# Designing a minibinder for a C_GCAxxG_C_C family protein

The starting design is a 65-residue minibinder whose two helices, joined by a loop, both lie against a C_GCAxxG_C_C family protein from Desulfuromonadales.

Target sequence: MPESATVAEKAGMLFASGHNCTQAVFVATTGEEDPRILKMAEAFGGGIGGAKCLCGAVTGGVMALSIKDRGHLAARLVEEFKQNHRATCCAALSKSFRWNSREHRENCRRITQETAALTARLLQE

Starting binder: NRRALERVLRILERIAEALDRMFRYELEHSPGEGGVSEEEVRRAFRRVRAFVRELIREEERAIAA

Here is the predicted structure of the unmutated complex.
């Protein structure tokens, strides 16, 4: 991965390489790759263990804020996500796409990239 | 190494607490979004929380060894 890649680009590449959206946002924004922590992050893929709700990308952002002493910004992350996407539930966010289709994955990749960028901005505050 | 294990434990605990708070807040404000049963989401979160607690216990055991 290029050293000059934006956080959004890093998250998109991680998602494309097989990370779920939670892992991709978390790793792209924090650089933390410990397998035990990533195993925890894995559990939130597909919307909380596959329940199709709550978006795993948002979850990854909350994880990142928490470990970087910005946990107080978690509510703001969720609110700004809702302003951009109008929902937090995977089923609602991907309503137009067949679950697990290529189009569904591409939509999740876009959301992952945008959420990583949003999270990175909040980490700088 | 004990320091590395303790670092991971602290991170896991902070993340678990933050996720509990976020989940409780969001589920109360967005139940049943997109046709997903609130009950099914709540059950799924309980399963994931149990898994996360087991990861924390594993780290605690590794530190004690």
């Amino acid at each position: 991965m290029p050293e000059s890649a934006t956080v959004a680009e890093k998250a998109g590449m991680l998602f494309a390489s097989g990370h779920n959206c939670t892992q991709a946002v978390f790793v792209a924004t924090t650089g933390e790759e410990d397998p035990r922590i990533l195993k925890m992050a894995e559990a939130f893929g597909g919307g909380i263990g596959g329940a199709k709700c709550l978006c795993g990308a948002v979850t990854g952002g909350v994880m990142a804020l928490s470990i970087k002493d910005r946990g107080h910004l978690a509510a703001r992350l969720v609110e700004e996500f809702k302003q951009n996407h109008r929902a937090t539930c995977c089923a609602a966010l991907s309503k137009s796409f067949r679950w697990n289709s290529r189009e569904h994955r591409e939509n999740c990749r876009r959301i992952t990239q945008e959420t990583a960028a949003l999270t990175a901005r909040l980490l700088q505050e | 190494n004990r320091r590395a294990l303790e670092r991971v434990l602290r991170i896991l605990e902070r993340i678990a607490e933050a996720l509990d708070r976020m989940f409780r807040y969001e589920l109360e404000h967005s139940p049943g979004e997109g046709g997903v049963s609130e009950e099914e989401v709540r059950r799924a979160f309980r399963r994931v929380r149990a898994f996360v607690r087991e990861l924390i216990r594993e780290e605690e055991r590794a530190i004690a060894a």

The binder's helices cover a largely nonpolar surface that includes the target's Ile37, Met40, Phe44, Ile48 and Met63. Around it, binder Arg7, Arg14, Glu26 and Glu59 form salt bridges with target Glu32, Asp69, Lys82 and Arg36, respectively. All structures and binding effects here, however believable, are computed and not measured. Each variant makes one replacement in the reference, meaning the best binder so far.

1. What does V48P do in the second helix, where binder Val48 rests against the target's Ala43, Phe44 and Ile48? The variant scores below the reference, and the calculation cannot place it reliably on the target. Proline lacks the backbone NH needed for helical hydrogen bonding, so it probably distorts this part of the binding face.

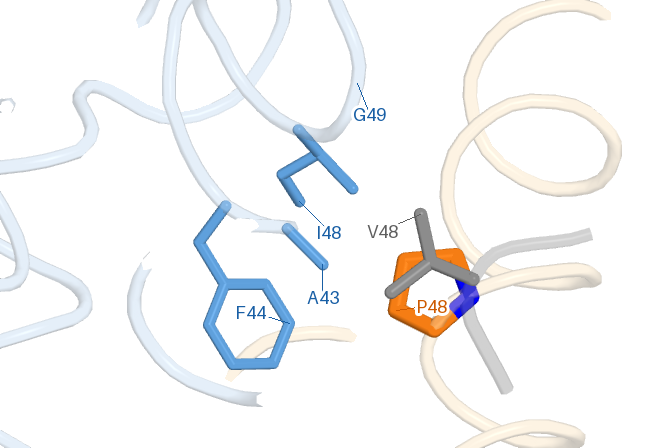
V48P near target Ala43, Phe44, Ile48 and Gly49, with the old side chain in gray, the new one in orange and target residues in blue. Only one of the repeated predictions is pictured each time, with dashes for its possible hydrogen bonds; only those that persist from model to model count as bonds in the text.

2. How does L19T fare, given that Leu19 in the binder's first helix touches target Phe44, Thr59 and Met63? It is expected to enhance affinity, and the variant becomes the reference. Thr19 keeps the contacts with Phe44 and Met63 but gives up Thr59. A shorter side chain may let the helix settle more comfortably on this patch.

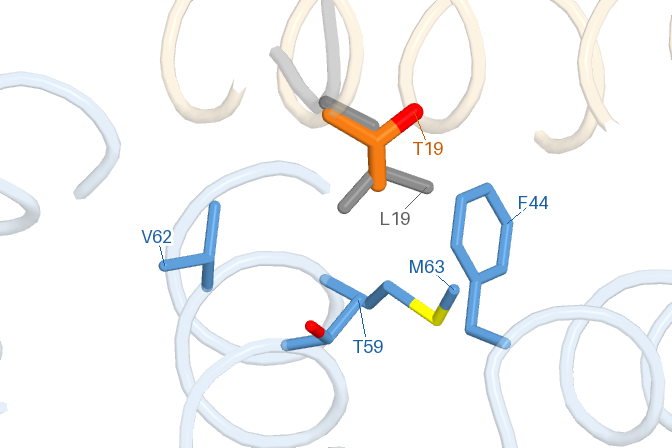
L19T with target Phe44, Thr59, Val62 and Met63.

3. Binder Arg14, in the first helix, forms a salt bridge with target Asp69 and two hydrogen bonds with Ser66, so what follows from R14K? The variant ranks lower. Lys14 retains the salt bridge and the bond from its own backbone, but not the bond to the backbone of Ser66. Elsewhere, binder Glu26 loses its salt bridge with target Lys82. Arginine's broad guanidinium group is probably better able to serve two partners at once.

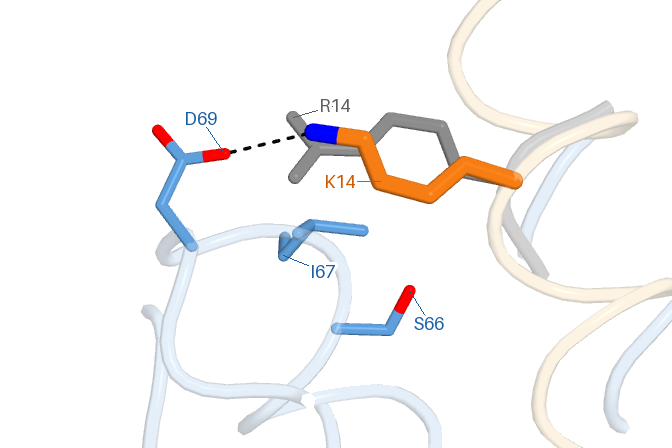
R14K with target Ser66, Ile67 and Asp69.

4. What does V48P do now that the binder carries Thr19, with Val48 still against target Ala43, Phe44 and Ile48? It brings a large predicted loss, again with no dependable binding arrangement. The likely cause remains proline's disruption of the second helix, which a change in the first does not offset.

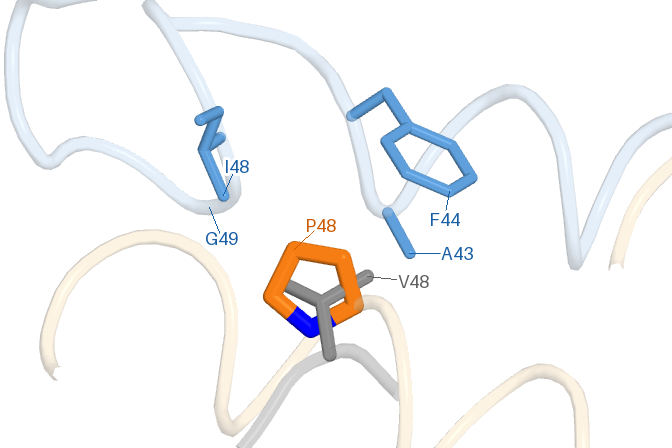
V48P overlaid on the earlier design's pose, with target Ala43, Phe44, Ile48 and Gly49.

5. What is the effect of F51A, which removes a ring in the binder's second helix that lies against target Lys39 and Ala43? The calculation strongly disfavors it and leaves the binder's position uncertain. A methyl group presumably cannot cover Ala43 and the hydrocarbon stretch of Lys39 as the ring does.

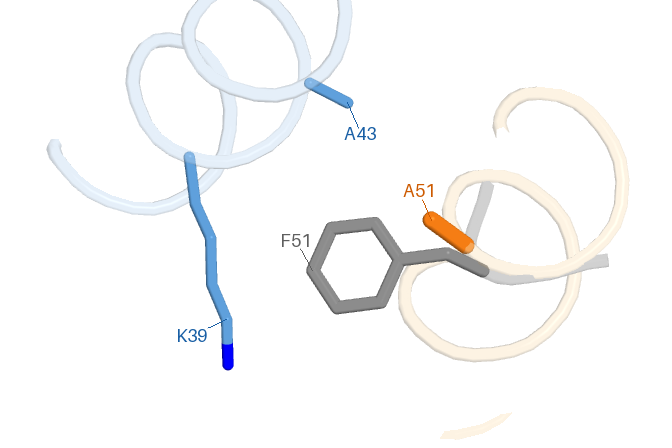
F51A with target Lys39 and Ala43.

6. Leu12, in the binder's first helix, contacts target Ile37 and Met40, so how does L12Y compare? It scores above the reference and is carried forward. Tyr12 keeps both contacts, leans on target Arg36 and forms a hydrogen bond with that residue's backbone. Tyrosine seems to suit a site where a nonpolar surface borders an available polar group.

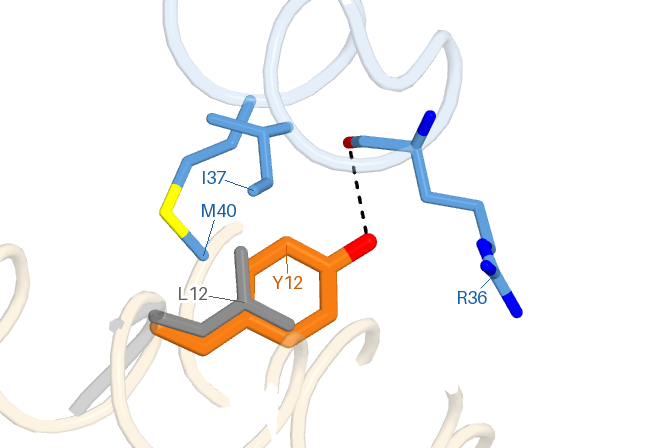
L12Y with target Arg36, Ile37 and Met40.

7. What happens with I15G, where Ile15 in the binder's first helix meets target Met40, Phe44 and Met63? The variant ranks about level with the reference, which stays in place. Gly15 only grazes Met40. The contacts do not explain why losing so much side chain costs so little, though neighboring residues may suffice to hold the helix.

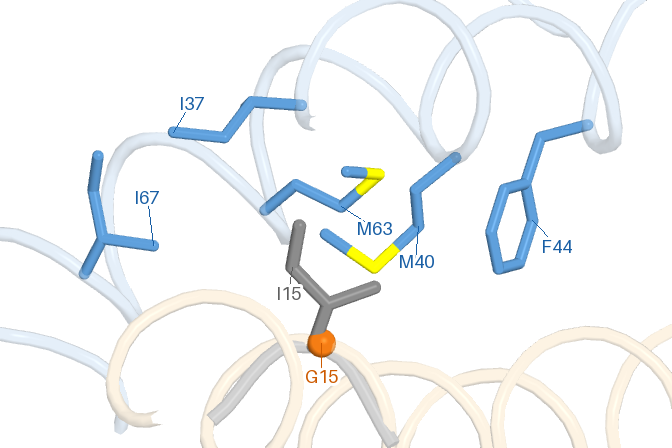
I15G with target Ile37, Met40, Phe44, Met63 and Ile67.

8. How does F45I affect the binder's second helix, where Phe45 sits against target Ile48? It is expected to reduce affinity sharply, and no reliable placement emerges. Isoleucine is also hydrophobic, but it is shorter and branches close to the backbone. The ring's reach and shape may matter for meeting the target or for bracing the binder's own helices.

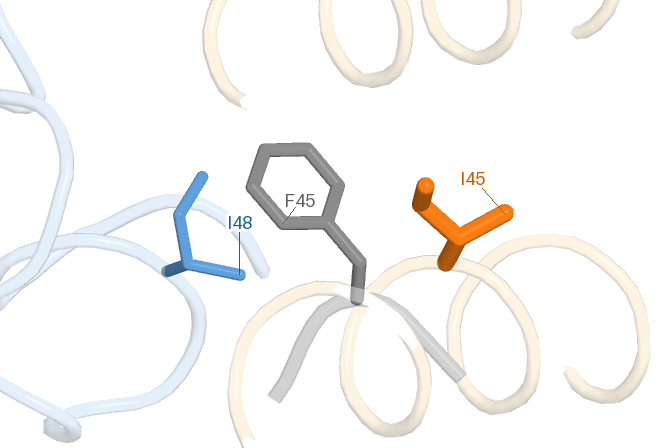
F45I overlaid on the earlier design's pose, with target Ile48.

9. What comes of R7E, near the start of the binder's first helix, where Arg7 pairs with target Glu32? The variant scores far below the reference. Glu7 makes no lasting contact with the target. The charge reversal removes the salt bridge and probably adds repulsion between the two glutamates.

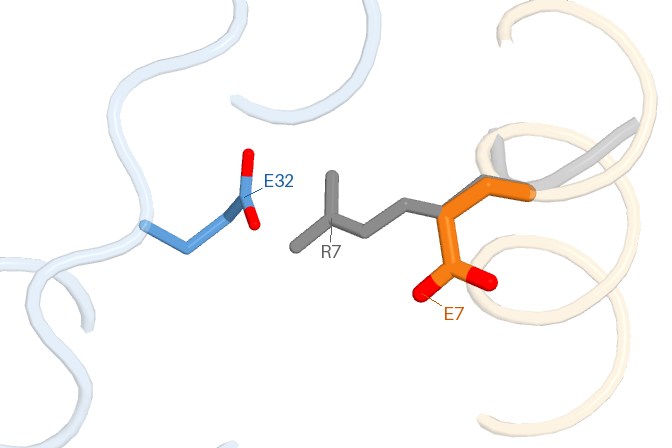
R7E with target Glu32.

10. Tyr25, in the binder's first helix, now touches target Val78, so what does removing its hydroxyl with Y25F do? The result is a large predicted loss. Phe25 has no persistent target contact, and several other contacts along the helix shift. The hydroxyl may help position the ring, but Tyr25 shows no hydrogen bond to the target in this reference, so the size of the loss is not well explained.

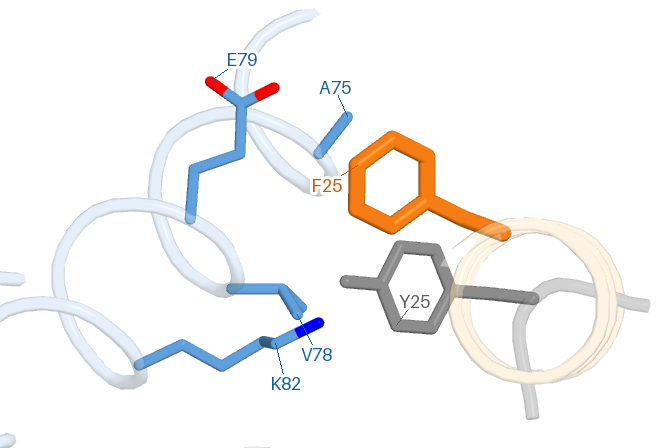
Y25F with target Ala75, Val78, Glu79 and Lys82.

11. What about V48A, with binder Val48 in the second helix now touching target Phe44 and Ile48? This variant ranks much lower. Ala48 only brushes those two residues. Alanine is well suited to helices, so this result, taken with the proline variants, suggests that the position needs nonpolar bulk as well as a regular backbone.

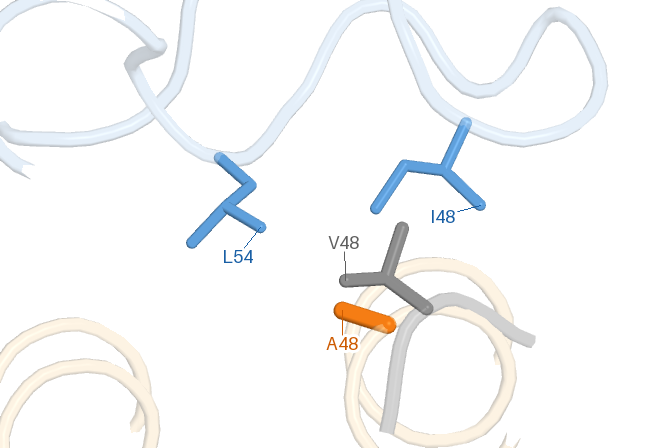
V48A with target Ile48 and Leu54, the earlier binder overlaid on the variant's pose.

12. How does E26A fare, when Glu26 in the binder's first helix touches target Leu54 and hydrogen-bonds to its backbone? It is favored by the calculation and becomes the reference. Ala26 makes only glancing contact with target Cys53 and Leu54, while binder His29 gains contacts with target Lys82 and Thr88. Removing a long, charged side chain may let this end of the helix sit more snugly, outweighing the lost hydrogen bond.

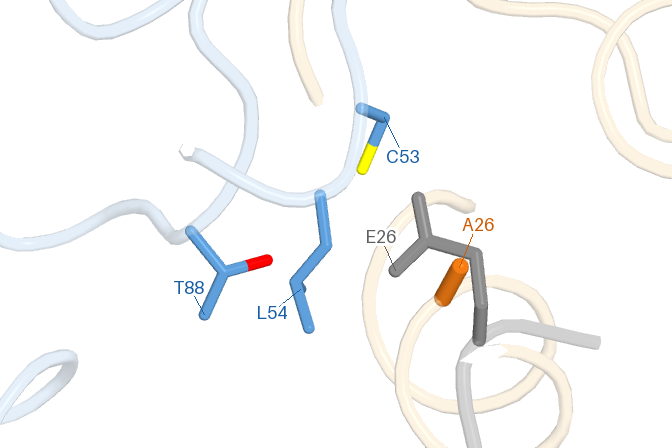
E26A with target Cys53, Leu54 and Thr88.

13. Met22, in the binder's first helix, spans target Phe44, Thr59, Val62 and Met63, so what does M22T do? It is expected to reduce affinity. Thr22 reaches only Thr59. Methionine's long, flexible side chain probably fills this mostly nonpolar patch in a way that a short, polar one cannot.

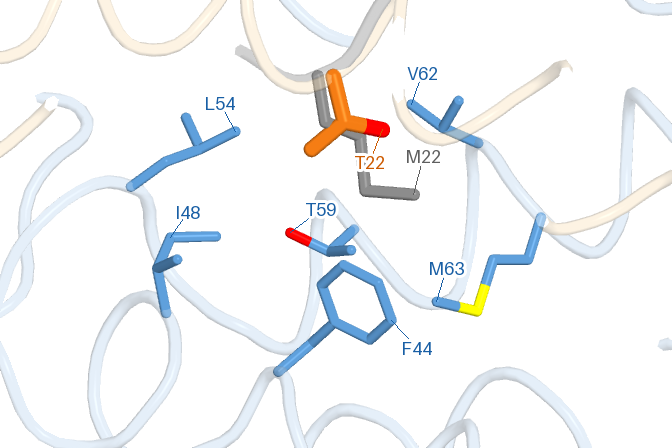
M22T with target Phe44, Ile48, Leu54, Thr59, Val62 and Met63.

14. What follows from A26V, where binder Ala26 lightly brushes target Cys53 and Leu54? The variant scores well below the reference, by a large margin. Val26 makes firmer contact with Leu54, but binder Met22 loses target Phe44 and Met63, and binder Ile15 also loses Phe44. The branched side chain may prop the helix away from that patch. With alanine favored over both glutamate and valine, space here appears limited.

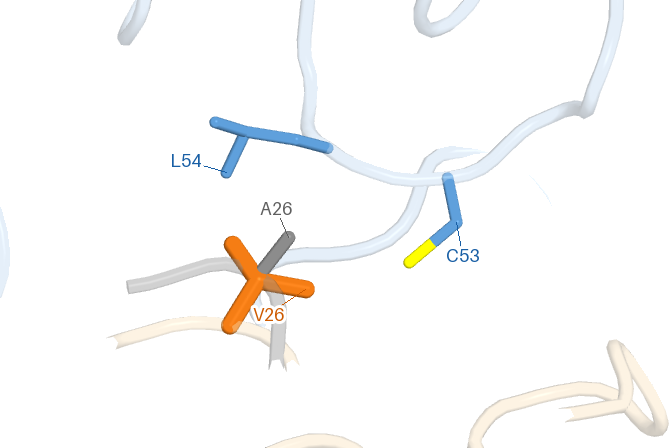
A26V with target Cys53 and Leu54.

15. What is the effect of A44L in the binder's second helix, where Ala44 touches target Gly49? It gives a predicted gain and is kept in the reference. Leu44 reaches Ala51 and Cys53 in a target loop. On the binder's other helix, Ala18 now meets target Val62, and Arg21 hydrogen-bonds to the backbone of target Gly71. Leucine likely fills space that alanine leaves open, and may slightly adjust how the whole binder sits.

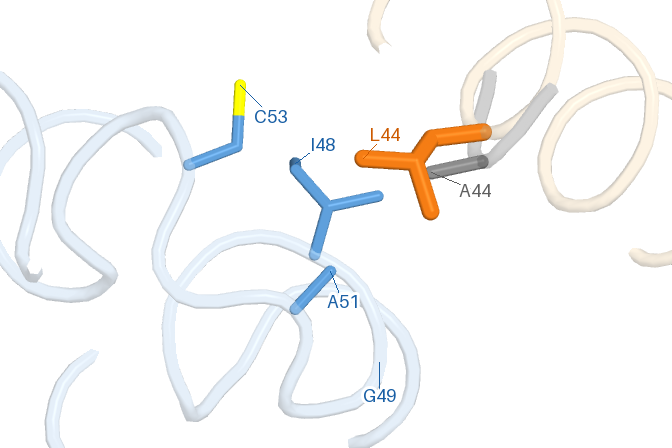
A44L with target Ile48, Gly49, Ala51 and Cys53.

16. How does G34L fare in the binder's loop, where Gly34 has no stable contact with the target? It is heavily disfavored by the calculation, which finds no trustworthy pose. No lost contact at this position explains the result. Glycine may allow a backbone turn that leucine adopts poorly, and that turn could set the alignment of the two helices.

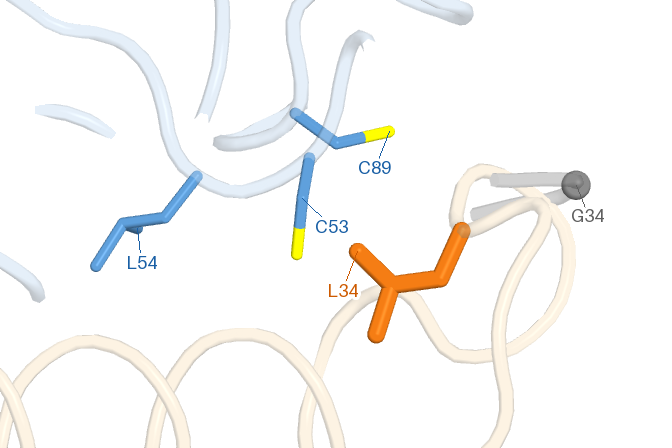
G34L overlaid on the earlier design's pose, with target Cys53, Leu54 and Cys89.

The best design overall is variant 15, which carries L12Y+L19T+E26A+A44L. It ranks far higher than the starting design, and its interface is predicted with confidence.

Final binder: NRRALERVLRIYERIAEATDRMFRYALEHSPGEGGVSEEEVRRLFRRVRAFVRELIREEERAIAA

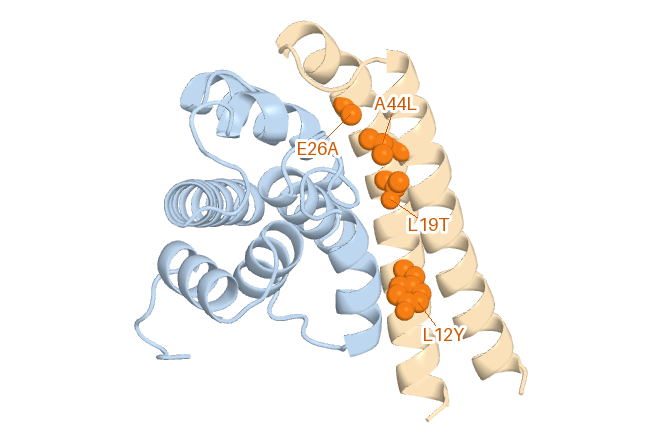
The final complex, with the target in pale blue, the binder in pale orange and the side chains that differ from the start as orange spheres.

Against this target, the predictions favor nonpolar coverage from both helices, with each side chain sized to its site. Binder Met22 supplies a long, flexible chain for the patch around target Phe44, Val62 and Met63. On the second helix, Phe45 and Phe51 are best left as rings, Val48 provides bulk against target Phe44 and Ile48, and Leu44 extends to the target loop. Smaller residues are preferred at binder positions 19 and 26, namely threonine and alanine, while Ile15 appears to matter less than its contacts suggest.

Around that core, the calculation favors arginine at binder positions 7 and 14, facing target Glu32 and Asp69. It also favors tyrosine at 12 and 25, which in the final model hydrogen-bond to the backbones of target Arg36 and Ala75. Binder His29, Glu33 and Glu59 make further polar contacts, though no variant tests them.

The predictions argue against proline in the second helix, a negative charge facing target Glu32, branched bulk at binder position 26 and leucine in place of the loop's Gly34. They also disfavor shrinking the binder's Met22, Phe45, Val48 or Phe51, and even the conservative replacements R14K and Y25F.